The most distinctive feature of this site is an arginine on one of the target's helices, a positive charge at the rim of a surface otherwise made mostly of small polar residues, a few greasy ones and an exposed strand edge. The target is a CinA-like protein from Bdellovibrionales (possibly one domain of it), and the binder is a 75-residue minibinder that lays a strand against that edge and a helix alongside it.

Target sequence: MKTNAVKSKSELQNTLQSSVVGTVRVLRDNGLTVGFAESCTGGLLSSSFTELAGVSDVFTGSIISYDNSVKKQLLQVSEETLQTRGAVSSETAHQMAEGALRSLGVSIAVSVTGIAGPSGGTAEKPVGTVFIAIAGSGREEMETHVRQYLFAGDRKEVQLQTCIEAIKFLNEFINKK

Starting binder sequence: HRRRASLRISVERRGGLVIFTAELRNPDGKRMPFIIADNENDPDIDEEEKEDLREAYARIADDLKAQFRALQAES

Folding the sequences together gives this model.
């Protein structure tokens, strides 16, 4: 039986929009700021925040690039990690999030890297493979958490689902008890 | 007295990169910087990725301009 595992692009866009509105409220209520390091989403996560008026009190900014030299120069991802693990990896997502945390000076940074397709997949990392990382102050010290996802659908659907799951993960990070 | 809002949008080339920077500074001094960068000579960035980056900076620039105009109207 089919459930709606991949909603229409319109439904995903609406879900993303309402998720962002909710997260802005949570960030504001907690006095927190967020910033992003985007690769596979190409700026979609950032633009979902910039479209809201008055968002600058909680959304500090982003670094957006597909390029590995940018990941090294602006996000301090190590060359060894890129050479041995690749740009689409838990380790690269981890370093991207910590790099954004430092570079943007935010309470919480979220990074996304993956393979939105239609090309670029391998047997081990097929199209739809995405890593999402969150770096920030937990209850005690700075912590970084990474999750791996496999999304169905075309390029845009993978990008939208990545944004939705990044925001869900961000909310879990803010609200854990 | 609060400072006035400001908006800066620039494109520069540095170290083989094309770097788009957009920054909104609101009246309380908080900044909202965006950095979108592409390597002009990287053969591994395909046309879909380049189009994503073009769309991102167009959308973000438009949104920041709208937010800037709203802040100007309040002052």
């Amino acid at each position: 039986m089919k459930t709606n595992a991949v909603k229409s692009k319109s439904e995903l866009q609406n879900t993303l929009q309402s998720s962002v509105v909710g997260t802005v409220r949570v960030l504001r209520d907690n006095g927190l700021t967020v910033g992003f390091a985007e690769s596979c989403t190409g700026g979609l996560l950032s633009s979902s925040f910039t479209e809201l008026a008055g968002v600058s009190d909680v959304f500090t900014g982003s670094i957006i690039s597909y390029d590995n030299s940018v990941k090294k120069q602006l996000l301090q991802v190590s060359e060894e990690t890129l050479q041995t693990r690749g740009a689409v990896s838990s380790e690269t997502a981890h370093q991207m999030a910590e790099g954004a945390l430092r570079s943007l000076g935010v309470s919480i940074a979220v990074s996304v890297t993956g393979i939105a397709g239609p090309s670029g997949g391998t047997a081990e990392k097929p199209v739809g493979t995405v890593f999402i990382a969150i770096a920030g102050s937990g209850r005690e010290e700075m912590e970084t958490h990474v999750r791996q996802y496999l999304f169905a659908g075309d390029r845009k659907e993978v990008q939208l689902q990545t944004c939705i799951e990044a925001i869900k993960f961000l909310n879990e990070f803010i609200n854990k008890k | 007295h609060r400072r006035r809002a400001s908006l800066r949008i620039s494109v520069e080339r540095r170290g083989g990169l094309v770097i788009f920077t957009a920054e909104l500074r609101n009246p309380d001094g908080k900044r909202m910087p965006f950095i979108i960068a592409d390597n002009e000579n990287d053969p591994d960035i395909d046309e879909e990725e380049k189009e994503d980056l073009r769309e991102a900076y167009a959308r973000i620039a438009d949104d920041l301009k709208a937010q800037f105009r709203a802040l100007q109207a309040e002052s």

That arginine is R155. Near it sit Y66 and D67, in the loop that follows the target strand G61 to S65. In the starting model the binder's third strand (M32 to N39) paired with that target strand, while its first helix (E48 to Q67) ran past Y66, R155 and the target helix carrying S46, S47, T50 and E51. Everything below is computed: a structure prediction model's score for the interface, not a lab assay, decides what counts as better or worse. Each step was judged against the running best, and a substitution was carried forward only if the modelled interface improved.

Step 1 was F34M. F34 is on the binder's third strand, and its ring lay against the target's S46, T50, F59, G61 and S62. With methionine there, the modelled interface held about level, so F34 stayed. M34 still covered T50, F59, G61 and S62 but lost S46. The binder's L64 picked up T50, while P33 let go of T60. Probably methionine, also large and nonpolar, fills most of the same space.

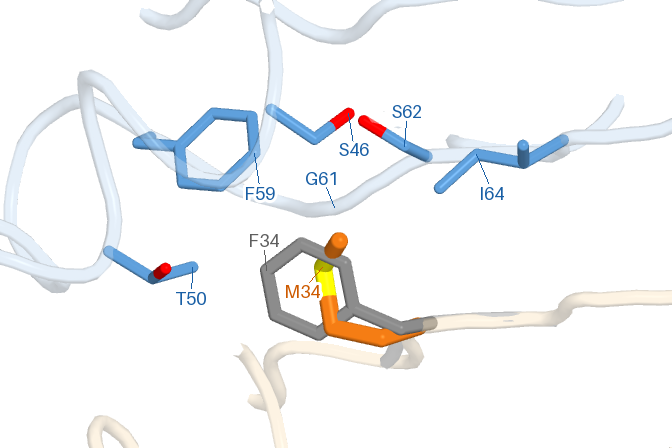
Close-up of F34M with the old side chain in gray, the new one in orange and the target's S46, T50, F59, G61, S62 and I64 in blue. Here and below, any dashes link polar atoms that lie close in one sampled model; the discussion ignores those that don't recur across predictions.

Step 2 was D63N, on the binder's helix. D63 hydrogen-bonded to T50 and to the backbone of E51, and touched both residues. The modelled interface barely changed, and the running best kept its aspartate. N63 kept the bond to T50 and the contact with both residues, but its backbone partner became S47 instead of E51. Asparagine is about the same size and still polar, which likely explains the small effect: the negative charge does not seem essential here.

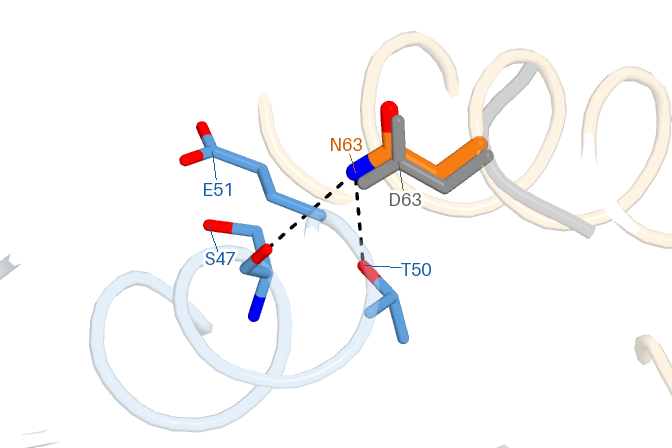
Close-up of D63N, with the target's S47, T50 and E51.

Step 3 was Q67S, near the end of the same helix. Q67 reached the target with its side chain, hydrogen-bonding to the backbone of T50 and L52. The substitution left the modelled interface roughly where it was, and Q67 was retained. S67 had no lasting contact with the target, presumably because serine is too short to reach. Those two bonds therefore look like minor contributors to the prediction.

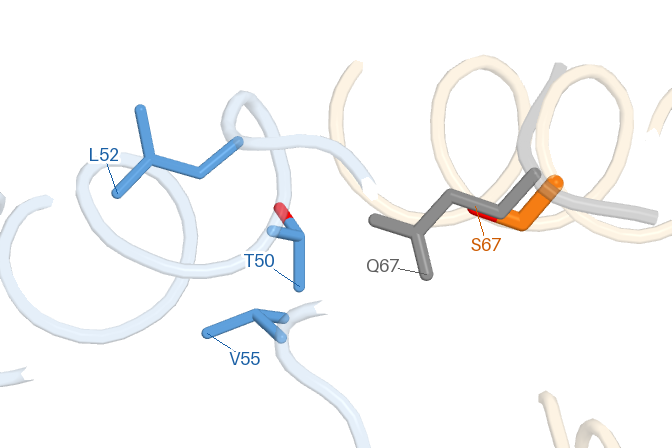
Close-up of Q67S, with the target's T50, L52 and V55.

Step 4, D52N, took the helix to the arginine. D52 formed a salt bridge with R155, hydrogen-bonded to Y66 and Q159, and lay against the Y66 ring. Here the modelled interface deteriorated severely, and the substitution was dropped. N52 came only marginally near G42 and R155, and the contacts with Y66 and Q159 were gone. The likeliest reason is charge: asparagine is close to aspartate in size but cannot pair its charge with an arginine.

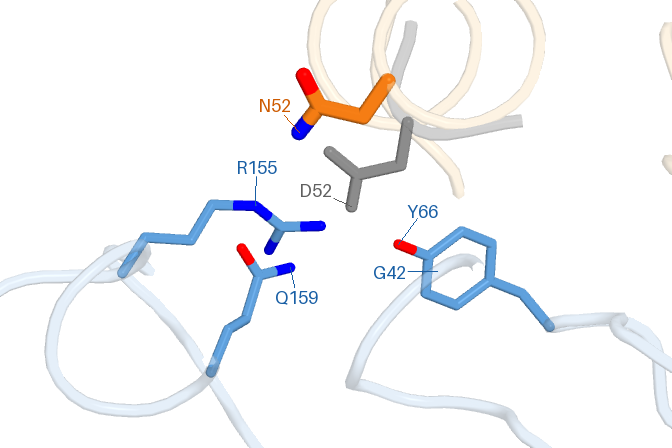
Close-up of D52N, with the target's G42, Y66, R155 and Q159.

Step 5 was K30R, at the start of the binder's third strand. K30 had only glancing contact with the target's S56 and D57. The modelled interface came out much the same, so the lysine remained. R30 settled more firmly against D57. Both side chains are positive and D57 is negative, so the swap probably preserved an attraction that was already available.

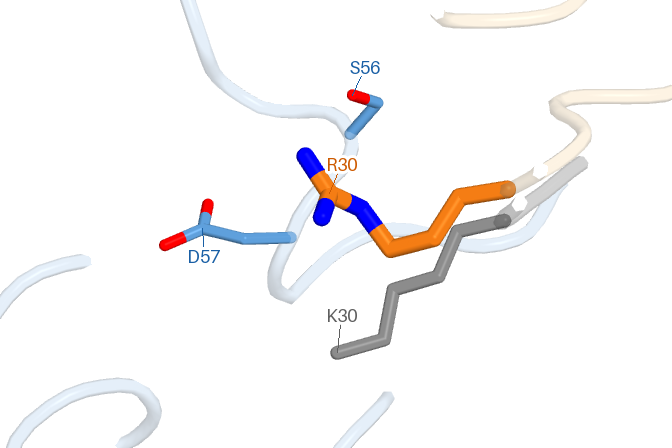
Close-up of K30R, with the target's S56 and D57.

Step 6 was I60E, in the middle of the binder's helix, where I60 rested on S47 and T50. The modelled interface deteriorated badly, and I60 was kept. On paper E60 did well, still touching both residues and adding hydrogen bonds to T50 and to the backbone of S47. Elsewhere, though, F34 lost T50 and F59 and turned toward I64, and P33 lost T60. A charged side chain is a poor substitute for a greasy one near F34, and that is the probable cost.

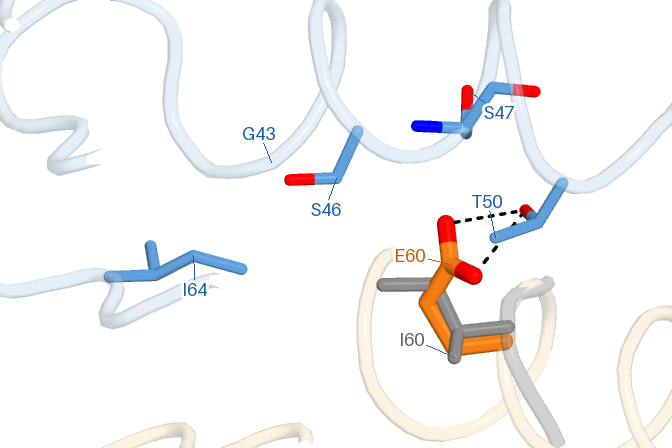
Close-up of I60E, with the target's G43, S46, S47, T50 and I64.

Step 7 was D42Y, in the loop between the binder's third strand and its helix. D42 sat close to the target's D67, negative facing negative. The modelled interface stayed about as it was, and D42 remained in the running best. Y42 only grazed D67. Farther off, L17 gained S69 and Q73, and the backbone of G15 bonded to Q73. Removing the like charge was evidently not enough by itself, perhaps because the tyrosine made no firm contact in its place.

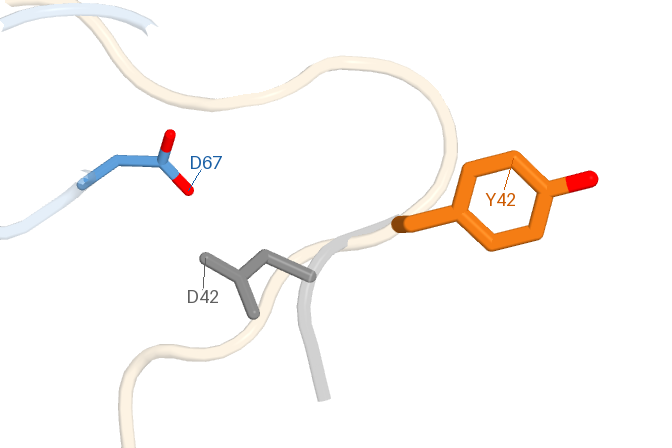
Close-up of D42Y, with the target's D67.

Step 8 was N39H, at the end of the third strand, where N39 lay against the same D67. There was no real shift in the modelled interface, and N39 stayed. H39 kept the contact and added a hydrogen bond to D67, while L53 gained G42 and F34 lost S46. Both side chains are polar and suit an acidic neighbor, which may be why they scored alike.

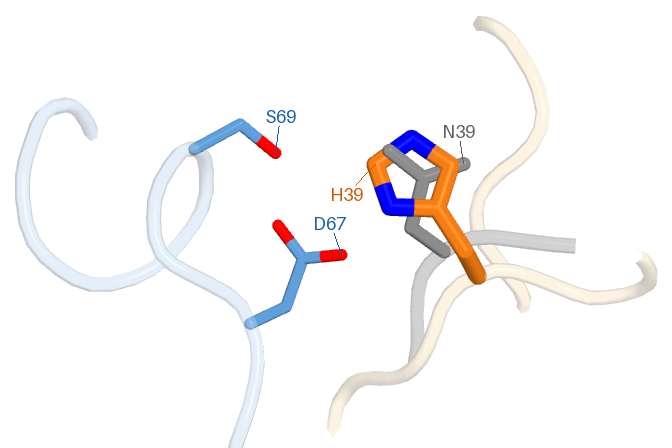
Close-up of N39H, with the target's D67 and S69.

Step 9 was I45V, in the loop just before the helix. I45 also leaned on D67. The modelled interface was essentially unaffected, and the isoleucine was retained. V45, slightly smaller, had no steady contact with the target, while the binder's R59 formed a salt bridge with E51. The contact that I45 made with D67 was probably worth little, since an aspartate offers a greasy side chain few good surfaces.

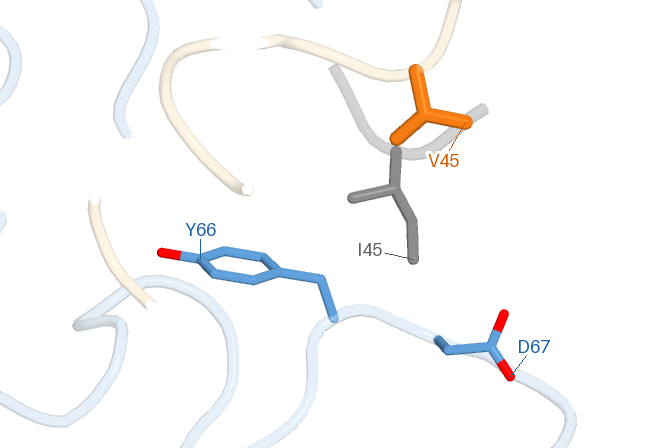
Close-up of I45V, with the target's Y66 and D67.

Step 10 was A37F, in the strand pairing itself. A37 exchanged backbone hydrogen bonds with I64, made another from its backbone to S65, and touched V70 with its small side chain. The modelled interface deteriorated, plainly though not as drastically as with D52N or I60E, and A37 was kept. F37 touched I64, but the backbone bonds at this position and the V70 contact disappeared. P33 also lost its backbone bond with S62 and its contact with T60, and F34 lost S46. A ring this large probably does not fit where alanine did without disturbing the strand.

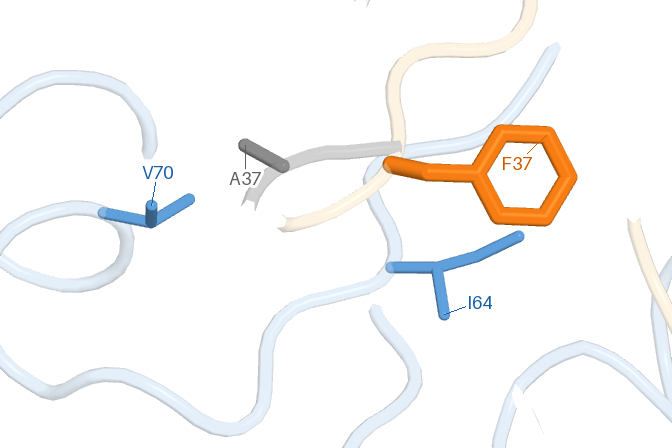
Close-up of A37F, with the target's I64 and V70.

Step 11 was L17F, on the binder's second strand, where L17 touched V70. The modelled interface neither gained nor lost noticeably, so L17 stayed. F17 kept V70 and added D67, but F34 lost S46, and I35 moved from I63 to L74. One large nonpolar side chain had replaced another, so a similar result is unsurprising.

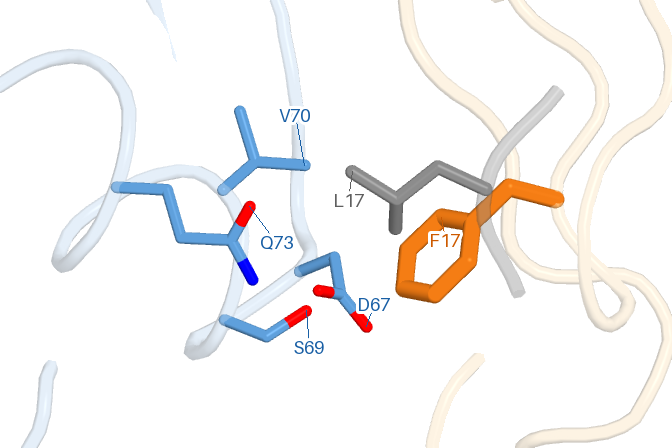
Close-up of L17F, with the target's D67, S69, V70 and Q73.

Step 12 was E49N, near the start of the helix, where E49 lay against Y66. The modelled interface was nearly unchanged, and the glutamate remained. N49 held on to Y66 and added a hydrogen bond to R155. Meanwhile I45 lost D67, D42 was no longer close to D67, and I35 again swapped I63 for L74. Asparagine is polar enough to sit beside a tyrosine and bond to an arginine, which may offset the lost negative charge.

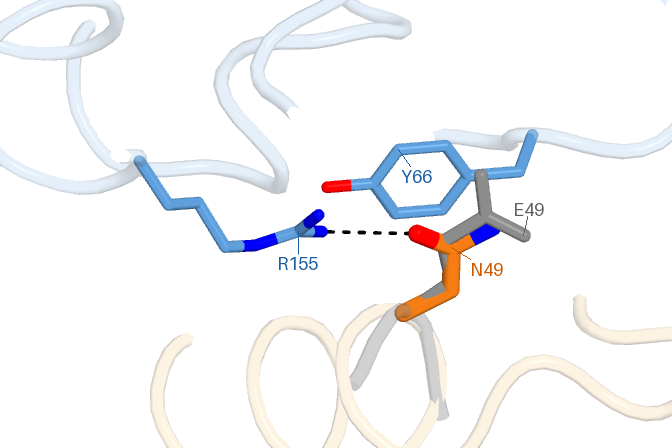
Close-up of E49N, with the target's Y66 and R155.

Step 13, D42N, returned to the loop position where D42 faced D67 with the same charge. This time the modelled interface improved, and D42N became part of the running best. N42 hydrogen-bonded to D67, although L17 lost its contact with V70. Tyrosine had also removed the negative charge here without any gain, so the benefit probably comes from replacing repulsion with a hydrogen bond, not from neutrality alone.

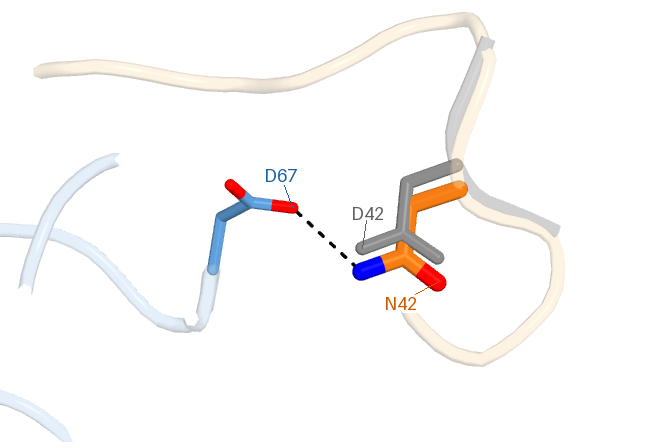
Close-up of D42N, with the target's D67.

Step 14, on the new background, was I36V. I36 is on the third strand, with its side chain against the target's I64. The modelled interface deteriorated, and I36 was kept. V36 still touched I64, and no other contact was seen to change, so the contacts do not really explain the drop. Valine's slightly smaller greasy surface is a possible reason, no more than that.

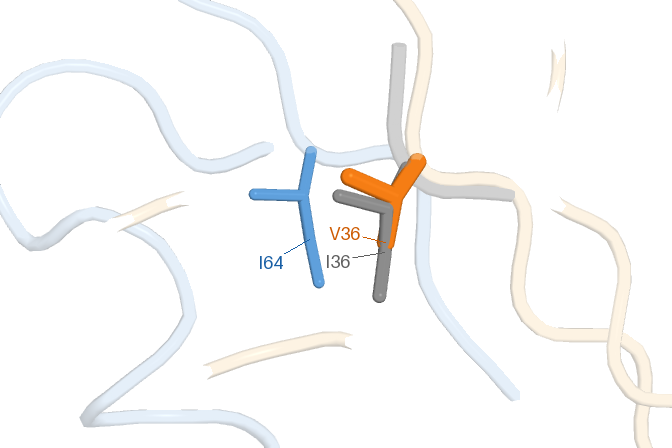
Close-up of I36V, with the target's I64.

Step 15 was D52S, back at the position that bridged R155 and hydrogen-bonded to Y66 and Q159. The modelled interface again deteriorated severely, and D52 stayed in place. S52 was only loosely near G42, Y66 and R155, and the neighboring E48 lost its own salt bridge with R155. Serine, like asparagine, has no negative charge, which fits the idea that the arginine needs an acid at this position.

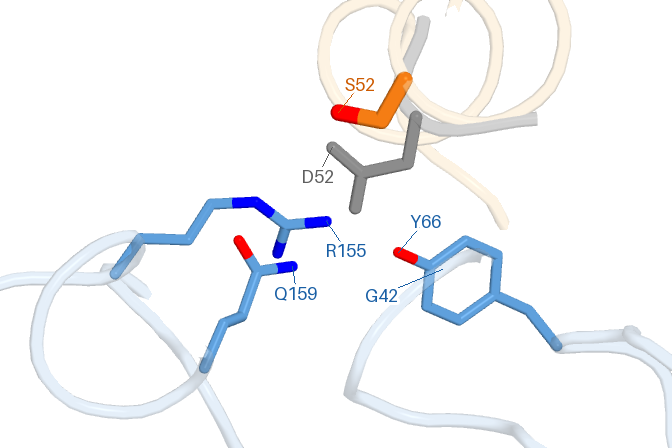
Close-up of D52S, with the target's G42, Y66, R155 and Q159.

Step 16 was P33R, on the third strand. P33 touched T60 and shared a backbone hydrogen bond with S62. The modelled interface improved, and P33R joined D42N in the running best. The backbone of R33 bonded with both T60 and S62, while K30 gained D57 and M32 gained V55. Proline's ring limits the hydrogen bonding of its backbone, so relieving that limit is the likely reason. The arginine side chain itself showed no listed contact.

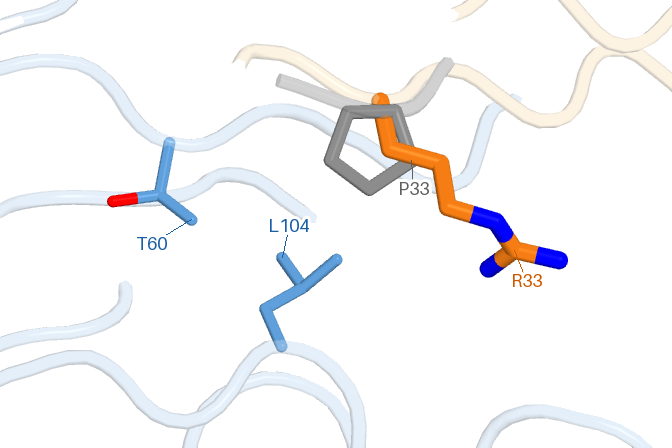
Close-up of P33R, with the target's T60 and L104.

Step 17 was E48Q, at the start of the helix. In the running best, E48 lay against P118 and R155 and formed a salt bridge with R155. The modelled interface stayed practically level, and E48 was kept. Q48 still touched R155 but lost the salt bridge and P118, while I60 gained T50. Since D52 still paired with R155, a second acid there may be largely redundant.

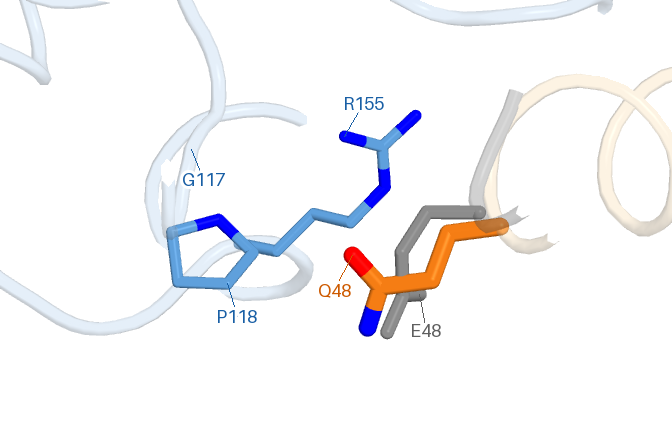
Close-up of E48Q, with the target's G117, P118 and R155.

The overall best is therefore the starting binder with D42N/P33R, and its modelled interface is far better than the one it started from.

Final binder sequence: HRRRASLRISVERRGGLVIFTAELRNPDGKRMRFIIADNENNPDIDEEEKEDLREAYARIADDLKAQFRALQAES

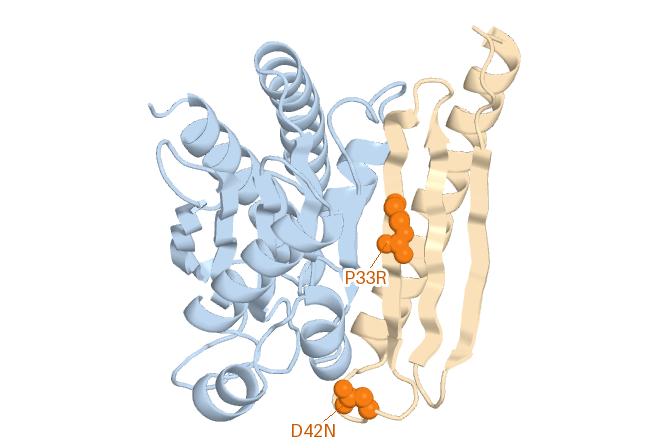
The whole final complex, with the target in pale blue, the binder in pale orange and the side chains that differ from the start shown as orange spheres.

What the predictions favor on this target is, first, an acid facing R155. D52 filled that role while also holding Y66 and Q159, and neither asparagine nor serine could replace it. The nearby E48 and E49 tolerated neutral polar side chains, at least while D52 was present. Second, the edge strand G61 to S65 wants a well-paired binder strand. Position 33 did better with arginine than with proline, probably because of its backbone, though no other residue was tried there. Position 37 should stay small, since phenylalanine cost the pairing, and position 36 favored isoleucine over valine. Third, the patch around S47, T50 and F59 wants greasy side chains: position 34 accepted phenylalanine or methionine, while position 60 should not carry a glutamate. Finally, next to D67, avoid another negative charge and prefer a side chain that can hydrogen-bond, as N42 did; tyrosine there brought no gain. Positions 17, 30, 39, 45, 63 and 67 tolerated the single substitutions tried, so they look like places with some freedom, not places that carry the interface. Whether any of these designs really binds remains unknown.